The binder covers a strand-and-loop face of its target, a cupin type-2 domain-containing protein. Valines and a leucine make this face greasy in the middle, glutamines and a serine add polar spots, and several acidic residues give it negative charge. A proline-rich loop and the chain's tail, which carries a tryptophan, complete the surface. The binder is an antibody Fv, a heavy-chain and a light-chain variable domain. Everything said here about shape and binding, poses and outcomes alike, is inferred by computation and has not been observed in an experiment.

Target sequence: MQEVPQAASETVEVVDGVHLTQLAAGEAMSVQHFHIEPSAVVPEHSHPHEQVGYVITGTLTFEVDGEEFVVGPGDSYVVPGDEPHGAENRRDDPVSGIDVFSPPRTDPDWLD

Starting design, heavy-chain and light-chain: VH: QVQLPESGPRLVKPSETLSLTCSVSGESISSSYSMWTWIRQHPGKGLEWIGNIFGSGRTKYSPSLKTRLTISIDTSKNQFYLRLNSATAADTAVYYCARGGAIVRDGFLFYKEGDVWGQGTTVTVSS VL: DIVMTQSPLSLPVTPGEPASISCRSSQSVVIFNFFNLLDWYLQKPGQSPQLLIYLASNRDSGVPDRFSGSGSGTYFTLKISRVEAEDVGVYYCMQNLNFQFTFGQGTKVEIK

Co-folded model of the target and the binder:
């Protein structure tokens, strides 16, 4: 067992208003915390990792293939590997939650 | 194609405000996810970052200029602006605007800073 | 404040020969233990700067493959495998950790 406290982990603002913290990672999956400021946008992107997420606070709106999905506190979502997706915080309060990736998002070499 | 012409007065008197405009064409500031940047180059010297503005209106400023610096955006004109108060001869430089486009690398989002630059405009601060 | 130090500051070259420029940062510019927030620019005489390399090793679109970037952490290298006359100008490294950009002092490459 290995504990990975958020307070001891690096938080990075990757794009305007989008703060990510890489947390625990095992052989099969990794966990990432997100904190997204009001009106911040996560532009459309894709990755080979399957992404399963959970919203802790606030509301996150996804855009996938022209369709919108609104995810609130306590709700979860899954984004299949390679599926293009974007997200946006359209509210005036922050949104936070976690994403779990499989395979782990700690070694980008397999993205090559 | 994105273009970023700089404009404004070429001569500024000491103690006055240095004001420049970057006109953005080929991309909408309001709907893009790019970072919009001011950079300057003093005569015979290297590049110096001044600050950024995002479509959200959020800004990041060089600590050395922060107390005199305002960067703002006008989405209706598709322009962003530089105001540097209390100009001195030390502010004489070529001023560039630049774009940092959002990109994906290895599944992560980054800004590719300076993927487009303006042609630069020379501002002289002299009495 | 992250200080970027380039070496050499002046680099006379003969066309057809390799060239190498180093860039050292006063502290690590790595995020997530993998991504080096280090870019390279070329400013040709009388022109605006242009992006060559981003994230330490990725060539920007349209940049010839004779340009390559490498390194991690605090030490980075730009190499030109075969210098051409059009490669003259001043080369800058830049770090952008926490969106607080600092440039190296520049390396002037010129034909001897």
């Amino acid at each position: 067992m290995q504990e990975v406290p958020q307070a001891a982990s690096e938080t990075v603002e990757v794009v305007d208003g989008v703060h990510l913290t890489q947390l625990a990672a095992g052989e099969a999956m990794s966990v990432q915390h997100f904190h997204i400021e009001p009106s911040a946008v996560v532009p459309e992107h894709s990755h080979p990792h399957e992404q399963v997420g959970y919203v802790i606070t606030g509301t996150l709106t996804f855009e996938v293939d022209g369709e919108e999905f609104v995810v609130g506190p306590g709700d979860s979502y899954v984004v299949p590997g390679d599926e293009p997706h974007g997200a946006e915080n359209r509210r005036d309060d922050p949104v936070s939650g976690i994403d779990v990736f499989s395979p782990p998002r700690t070694d980008p070499d397999w993205l090559d | 194609q994105v273009q970023l012409p700089e404009s404004g007065p070429r001569l500024v008197k000491p103690s006055e405000t240095l004001s420049l405009t970057c006109s953005v064409s080929g991309e909408s500031i309001s709907s893009s996810y790019s970072m919009w940047t001011w950079i300057r180059q003093h005569p015979g010297k290297g590049l110096e970052w001044i600050g950024n503005i995002f479509g959200s209106g959020r800004t990041k400023y060089s600590p050395s200029l922060k107390t005199r610096l305002t960067i703002s955006i006008d989405t209706s004109k598709n322009q962003f602006y530089l105001r540097l108060n209390s100009a001195t001869a030390a502010d004489t430089a070529v001023y560039y605007c630049a774009r940092g486009g959002a990109i994906v690398r290895d599944g992560f989002l980054f800004y590719k800073e300076g993927d487009v630059w303006g042609q630069g405009t020379t501002v002289t601060v002299s009495s | 404040d992250i200080v970027m130090t380039q070496s050499p500051l002046s680099l006379p070259v003969t066309p057809g020969e390799p060239a190498s420029i180093s860039c050292r940062s006063s502290q690590s510019v790595v995020i997530f233990n993998f991504f080096n927030l280090l870019d390279w620019y070329l400013q040709k005489p009388g022109q605006s700067p242009q992006l060559l390399i981003y994230l330490a090793s990725n060539r920007d679109s349209g940049v010839p493959d004779r340009f390559s970037g490498s390194g991690s952490g605090t030490y980075f290298t730009l190499k030109i495998s075969r210098v051409e006359a059009e490669d003259v100008g001043v080369y800058y490294c830049m770090q952008n950790l926490n969106f607080q950009f600092t440039f190296g002092q520049g390396t002037k490459v010129e034909i001897k």

Residues are numbered sequentially along each chain. In the starting model, heavy-chain Arg58 and Lys60 form salt bridges with target Asp16 and Glu13, and heavy-chain Ser56 hydrogen-bonds to Asp16. Heavy-chain Tyr111 rests on target Val15 while its side chain hydrogen-bonds to the backbone of Asp16. Heavy-chain Tyr33, Val104 and Leu109 sit around target Val41, Pro43 and His45. The light-chain supplies Ile31, Phe32, Phe34 and Phe99, which lie along target Val12, Val14, Val15 and Pro108.

Does combining heavy-chain Phe108Tyr with light-chain Phe32Leu and Phe34Ile reduce the binder's affinity for the target? In the starting design, heavy-chain Phe108 lies against target Arg105. Light-chain Phe32 covers target Val12, Val14 and Gln22, and its backbone hydrogen-bonds to Glu10. Light-chain Phe34 touches target Pro108.

Result: Yes, predicted affinity decreases, so the starting design remains the best design so far. Heavy-chain Tyr108 gains target Leu20 and hydrogen bonds to Gln22 and Gln32, yet light-chain Leu32 keeps only Val12 and Gln22. Light-chain Ile34 still meets Pro108. The loss of aromatic surface on the light-chain may outweigh the new polar contacts, but the three mutations are not tested apart.

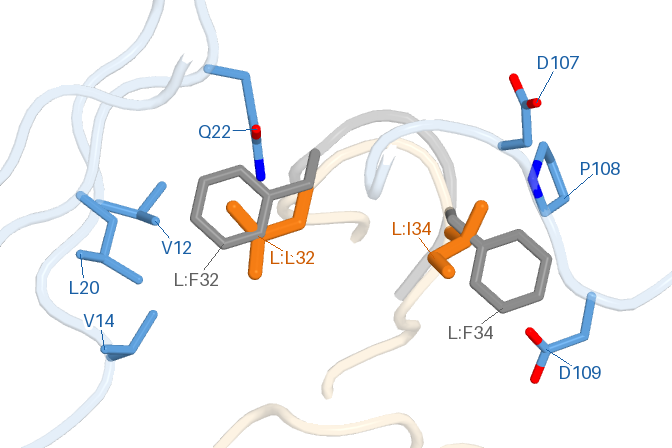
Light-chain Phe32Leu and Phe34Ile, with old side chains gray, new ones orange and target residues, including Val12, Val14, Gln22 and Pro108, blue. These views use one predicted model apiece and draw its polar contacts as dashes; the description keeps to bonds found in a majority of the models.

Does the trio of heavy-chain Val104Thr, heavy-chain Phe108Tyr and light-chain Ile31Leu strengthen the binding of the binder to the target? Heavy-chain Val104 leans on target His45, heavy-chain Phe108 on Arg105, and light-chain Ile31 on Val12.

Result: No, binding is predicted to get weaker, and none of the three is kept. Heavy-chain Thr104 makes only slight contact with target Glu44, His45 and Ser46. Heavy-chain Tyr108 stays on Arg105 and its side chain hydrogen-bonds to that residue's backbone, while light-chain Leu31 stays on Val12. Light-chain Phe32 loses its backbone bond to Glu10. One plausible factor is that threonine, being more polar than valine, offers less greasy surface here, though the blame cannot be assigned to one mutation.

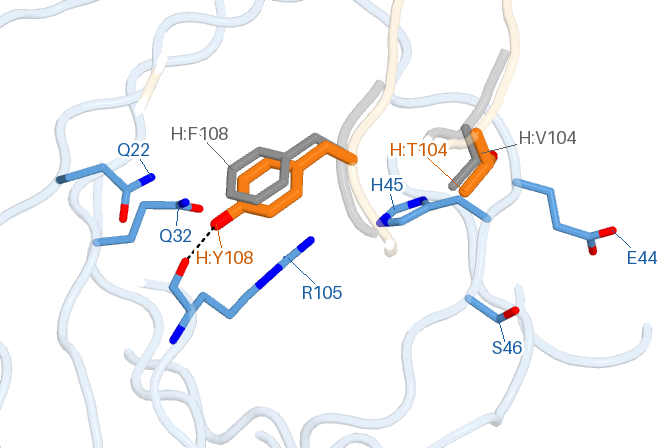
Heavy-chain Val104Thr and Phe108Tyr, shown with target Gln22, Gln32, Glu44, His45, Ser46 and Arg105.

Determine whether binding rises after heavy-chain Ser56His. Ser56 is a small residue in the second heavy-chain loop, and it hydrogen-bonds to target Asp16.

Result: No, it is predicted to fall, and Ser56 stays. His56 has only marginal contact with target Asp16 and Ser39, and the hydrogen bond is gone. Nearby, heavy-chain Arg58 gains a salt bridge with Glu37 and Lys60 gains one with Asp16, but Tyr111 loses its bond to the Asp16 backbone. The larger histidine ring probably fits this spot less well than compact serine.

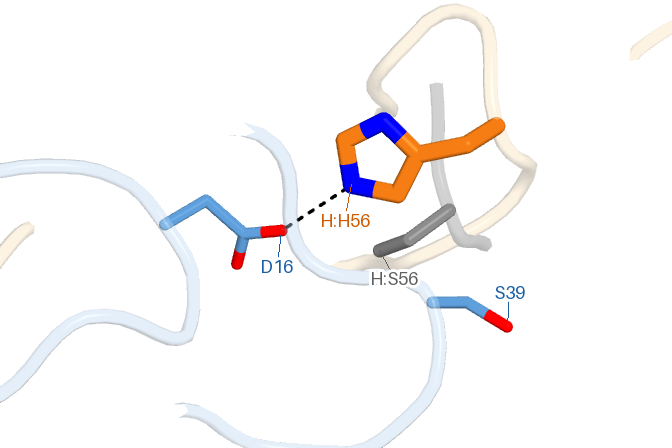
Heavy-chain Ser56His beside target Asp16 and Ser39.

Does light-chain Phe99Leu strengthen how the binder holds onto the target? Phe99 sits in the third light-chain loop, against target Glu13 and Val15.

Result: Yes, binding is predicted to strengthen, and Leu99 is carried forward in the best design so far. Leu99 touches the same two target residues. Around it, the light-chain Asn98 side chain gains a hydrogen bond to the backbone of Glu13, while light-chain Phe32 loses its backbone bond to Glu10. On the heavy-chain, Ser32 now meets target Val41 and Tyr33 no longer does. Leucine is smaller but still hydrophobic, which may suit this spot, though such mixed contact changes explain the gain only in part.

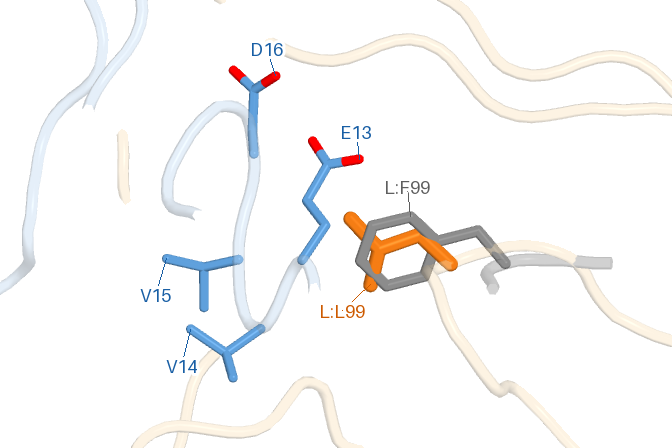
Light-chain Phe99Leu with target Glu13, Val14, Val15 and Asp16.

Is the heavy-chain Leu109Pro variant going to bind the target worse? Leu109, in the third heavy-chain loop, lies against target Pro43 and His45.

Result: No, better, according to the prediction, and Pro109 joins Leu99 in the best design so far. Pro109 keeps target Pro43, gives up His45 and reaches Val14 and Val15. Heavy-chain Tyr33 regains Val41, and heavy-chain Phe108 adds Leu20. A compact hydrophobic residue seems to suit this greasy patch.

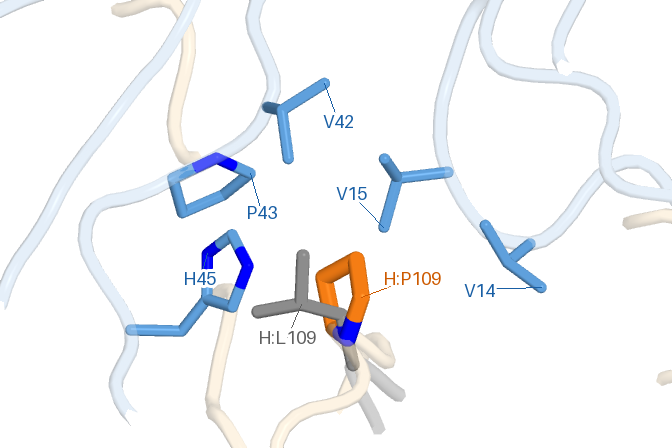
Heavy-chain Leu109Pro among target Val14, Val15, Val42, Pro43 and His45.

Does heavy-chain Phe108Leu reduce the binder's affinity for the target? In the best design so far, Phe108 lies on target Leu20 and Arg105.

Result: No, predicted affinity seems steady, and Phe108 is retained. Leu108 still covers target Arg105 but no longer reaches Leu20. Both side chains are hydrophobic, which may be why the swap costs so little.

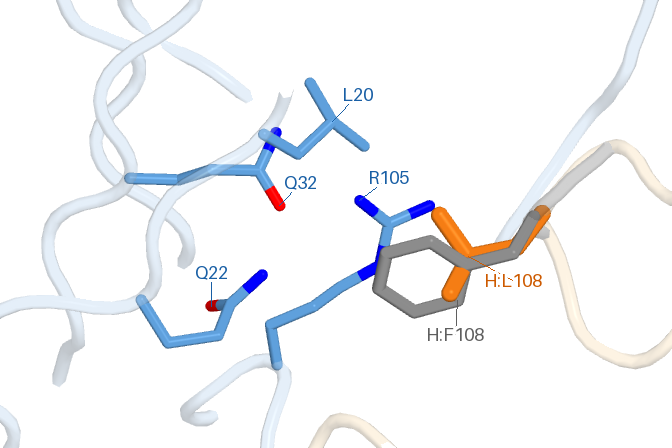
Heavy-chain Phe108Leu with target Leu20, Gln22, Gln32 and Arg105.

Does the combination of heavy-chain Ser32Leu, Asp106Asn and Phe108Tyr strengthen the binding of the binder to the target? Ser32 touches target Val41. Asp106 lies against target Trp110 and close to Asp109, another negative charge. Phe108 sits on target Leu20 and Arg105.

Result: Yes, binding is predicted to strengthen, and all three mutations enter the best design so far. Leu32 covers target Ser39 and Val41. Asn106 keeps Trp110, its side chain hydrogen-bonds to the Trp110 backbone, and its own backbone bonds to Asp112. Tyr108 keeps its earlier contacts and adds hydrogen bonds to Gln22 and Gln32. Removing a negative charge near target Asp109 probably helps, but the gain belongs to the group, since no candidate separates its members.

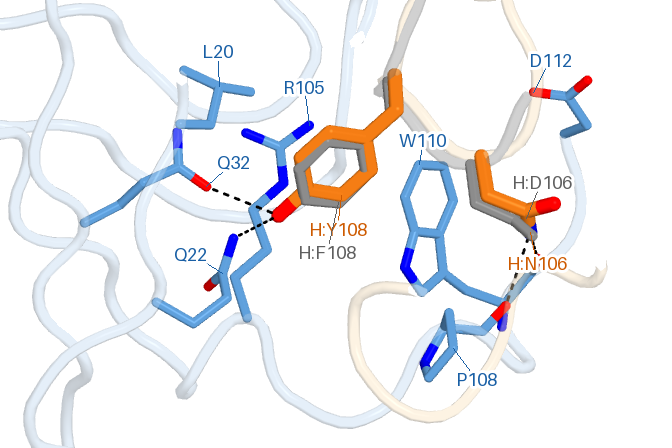
Heavy-chain Asp106Asn and Phe108Tyr near target Leu20, Gln22, Gln32, Arg105, Pro108, Trp110 and Asp112.

Determine whether binding rises after heavy-chain Arg58Val. Arg58 forms a salt bridge with target Asp16, and its side chain also hydrogen-bonds to the backbone of Pro38 and Ser39.

Result: No, it is predicted to fall by a large margin, and Arg58 stays. Val58 grazes Asp16 and makes none of the arginine's polar contacts. Heavy-chain Leu32 also loses Ser39. The likely reason is charge: valine cannot pair with an acidic residue.

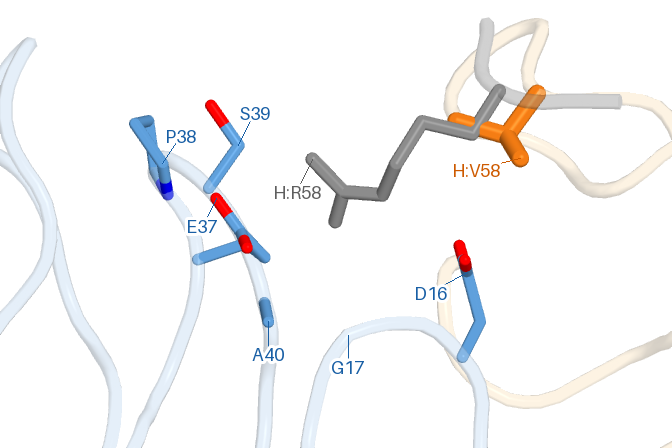
Heavy-chain Arg58Val with target Asp16, Gly17, Glu37, Pro38, Ser39 and Ala40.

Does joining heavy-chain Asn106Ile and Pro109Trp with light-chain Phe34Glu strengthen how the binder holds onto the target? Asn106 lies on target Trp110 and has hydrogen bonds to that residue's backbone and, through its own backbone, to Asp112. Pro109 nestles against Val14, Val15 and Pro43, and light-chain Phe34 touches Pro108.

Result: No, binding is predicted to get much weaker, and the best design so far is unchanged. Ile106 still covers target Trp110, and its backbone now bonds to Arg105. Trp109 moves to Val42, Pro43 and His45, with a side-chain bond to the Pro43 backbone, but leaves Val14 and Val15. Light-chain Glu34 still touches Pro108. Isoleucine's side chain cannot form hydrogen bonds as asparagine's does, which may contribute, but the three effects cannot be separated.

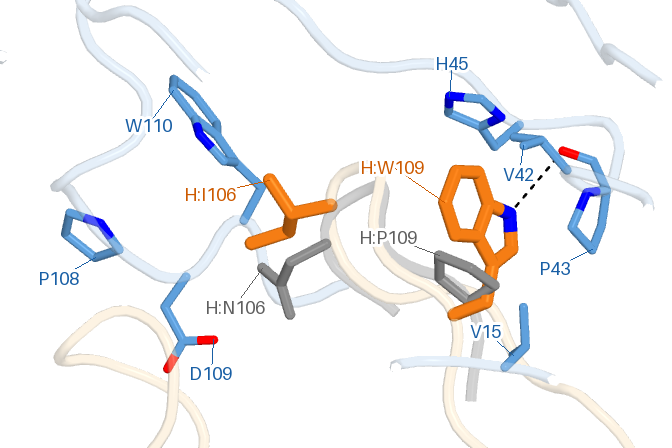
Heavy-chain Pro109Trp and Asn106Ile with target Val15, Val42, Pro43, His45, Pro108, Asp109 and Trp110.

Is the variant with heavy-chain Leu32Asn, heavy-chain Arg58Tyr and light-chain Asn98Tyr going to bind the target worse? Leu32 covers target Ser39 and Val41. Arg58 pairs with Asp16 and bonds to the backbone of Pro38 and Ser39. Light-chain Asn98 bonds through its side chain to the backbone of Glu13.

Result: Yes, much worse by prediction, and all three original residues stay. The model does not place this candidate reliably, so its new contacts cannot be read. Losing the positive charge that faces target Asp16 is a plausible contributor, though the other two mutations may matter as well.

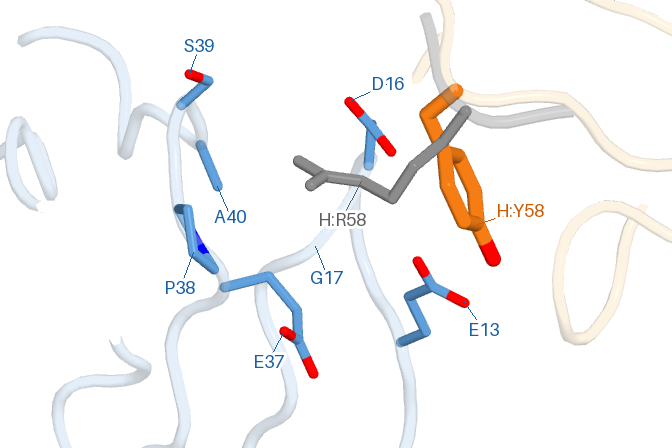
Heavy-chain Arg58Tyr, with the variant laid onto the earlier design's pose, near target Glu13, Asp16, Gly17, Glu37, Pro38, Ser39 and Ala40.

Does heavy-chain Val104Ile reduce the binder's affinity for the target? Val104 leans on target His45.

Result: No, predicted affinity seems steady, and Val104 is kept. Ile104 holds on to His45 and adds Pro43, while heavy-chain Arg58 loses its bond to the Ser39 backbone. The two residues are similar in character, one just slightly larger, which fits a near-neutral result.

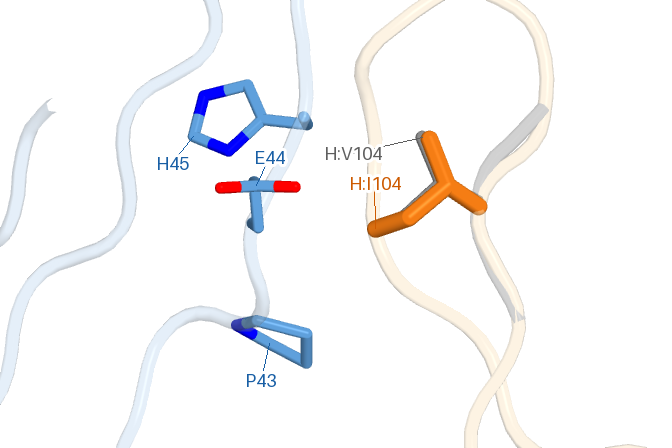
Heavy-chain Val104Ile with target Pro43, Glu44 and His45.

Does heavy-chain Phe54Tyr strengthen the binding of the binder to the target? Phe54 rests against target Asp16.

Result: No, binding is predicted to stay about the same, and Phe54 remains. Tyr54 makes the same contact with Asp16. The aromatic ring is preserved, and the added hydroxyl finds no new partner in the model.

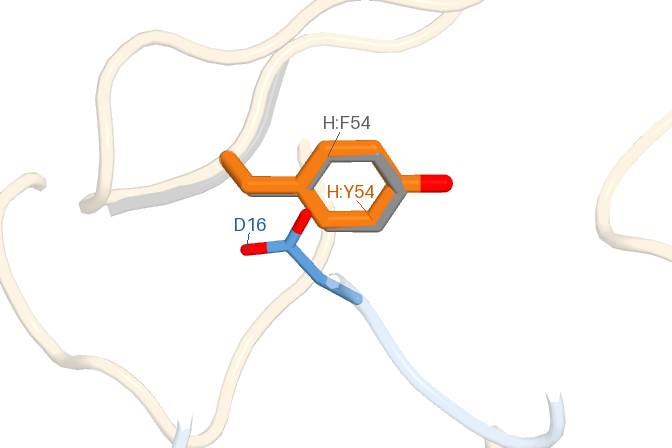
Heavy-chain Phe54Tyr beside target Asp16.

Determine whether binding rises after heavy-chain Tyr111Glu. Tyr111 lies on target Val15, and its side chain hydrogen-bonds to the backbone of Asp16.

Result: No, it is predicted to fall steeply, and Tyr111 stays. Glu111 shows the same two contacts, so they do not account for the drop. Elsewhere, heavy-chain Asn106 loses Trp110, and Arg58 loses its bond to the Ser39 backbone. Placing a negative charge near acidic Asp16 is a likely cause.

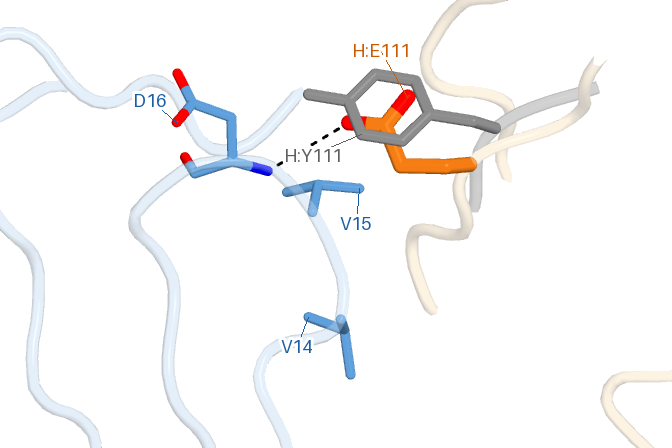
Heavy-chain Tyr111Glu with target Val14, Val15 and Asp16.

Does combining heavy-chain Leu32Ser, Arg105Glu and Tyr108Phe strengthen how the binder holds onto the target? Leu32 covers target Ser39 and Val41. Arg105 lies against Asp112 and forms a salt bridge with it. Tyr108 touches Leu20 and Arg105 and hydrogen-bonds to Gln22 and Gln32.

Result: No, binding is predicted to get weaker, and the best design so far stands. Ser32 keeps only Val41, Glu105 finds no lasting contact, and Phe108 gains Trp110 but loses both glutamine bonds. Heavy-chain Asn106 also loses its hydrogen bonds to Trp110 and Asp112. Swapping a positive for a negative charge near target Asp112 probably hurts, although the shares of the three mutations remain unknown.

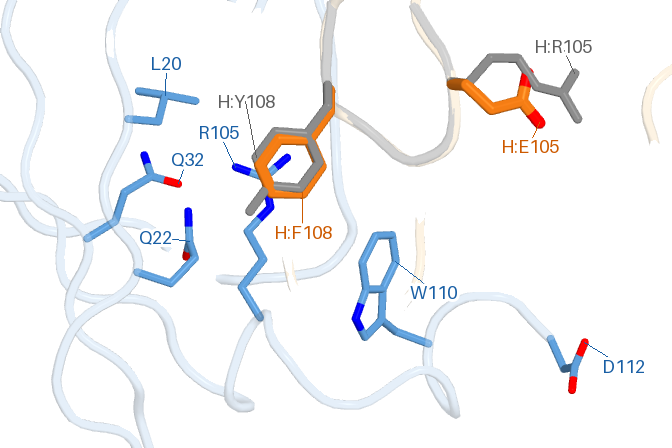
Heavy-chain Tyr108Phe and Arg105Glu near target Leu20, Gln22, Gln32, Arg105, Trp110 and Asp112.

The overall best is therefore the candidate carrying light-chain Phe99Leu and heavy-chain Leu109Pro, Ser32Leu, Asp106Asn and Phe108Tyr. It is predicted to bind far better than the starting design.

Final design, heavy-chain and light-chain: VH: QVQLPESGPRLVKPSETLSLTCSVSGESISSLYSMWTWIRQHPGKGLEWIGNIFGSGRTKYSPSLKTRLTISIDTSKNQFYLRLNSATAADTAVYYCARGGAIVRNGYPFYKEGDVWGQGTTVTVSS VL: DIVMTQSPLSLPVTPGEPASISCRSSQSVVIFNFFNLLDWYLQKPGQSPQLLIYLASNRDSGVPDRFSGSGSGTYFTLKISRVEAEDVGVYYCMQNLNLQFTFGQGTKVEIK

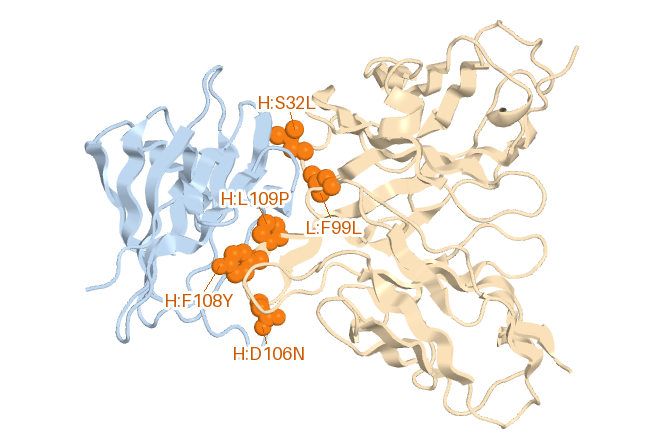
The whole final complex, with the target pale blue, the binder pale orange and the side chains that differ from the start shown as orange spheres.

What do the predictions favor against this target? Most clearly, a positive charge at heavy-chain 58 facing target Asp16: valine alone is very costly there, and tyrosine appears in another heavily weakened candidate. Heavy-chain 111 favors tyrosine over glutamate, and heavy-chain 56 favors small, polar serine over histidine. Heavy-chain 54 accepts either phenylalanine or tyrosine.

Along the greasy strands, modest hydrophobic residues do well: leucine at light-chain 99 and proline at heavy-chain 109 each help on their own. Heavy-chain 104 tolerates valine or isoleucine, while threonine there is seen only in a weaker group.

Other lessons are less certain because the mutations came together. Leucine at heavy-chain 32, asparagine at 106 and tyrosine at 108 improve the design as a set. Tyrosine at 108 also appears in two weaker groups, and phenylalanine and leucine rank about equally there, so its own value is unclear. Keeping arginine at heavy-chain 105 and phenylalanine at light-chain 32 and 34 is sensible but unproven. Above all, the predictions advise against giving up the positive charge opposite Asp16 and against adding negative charge beside the target's acidic residues.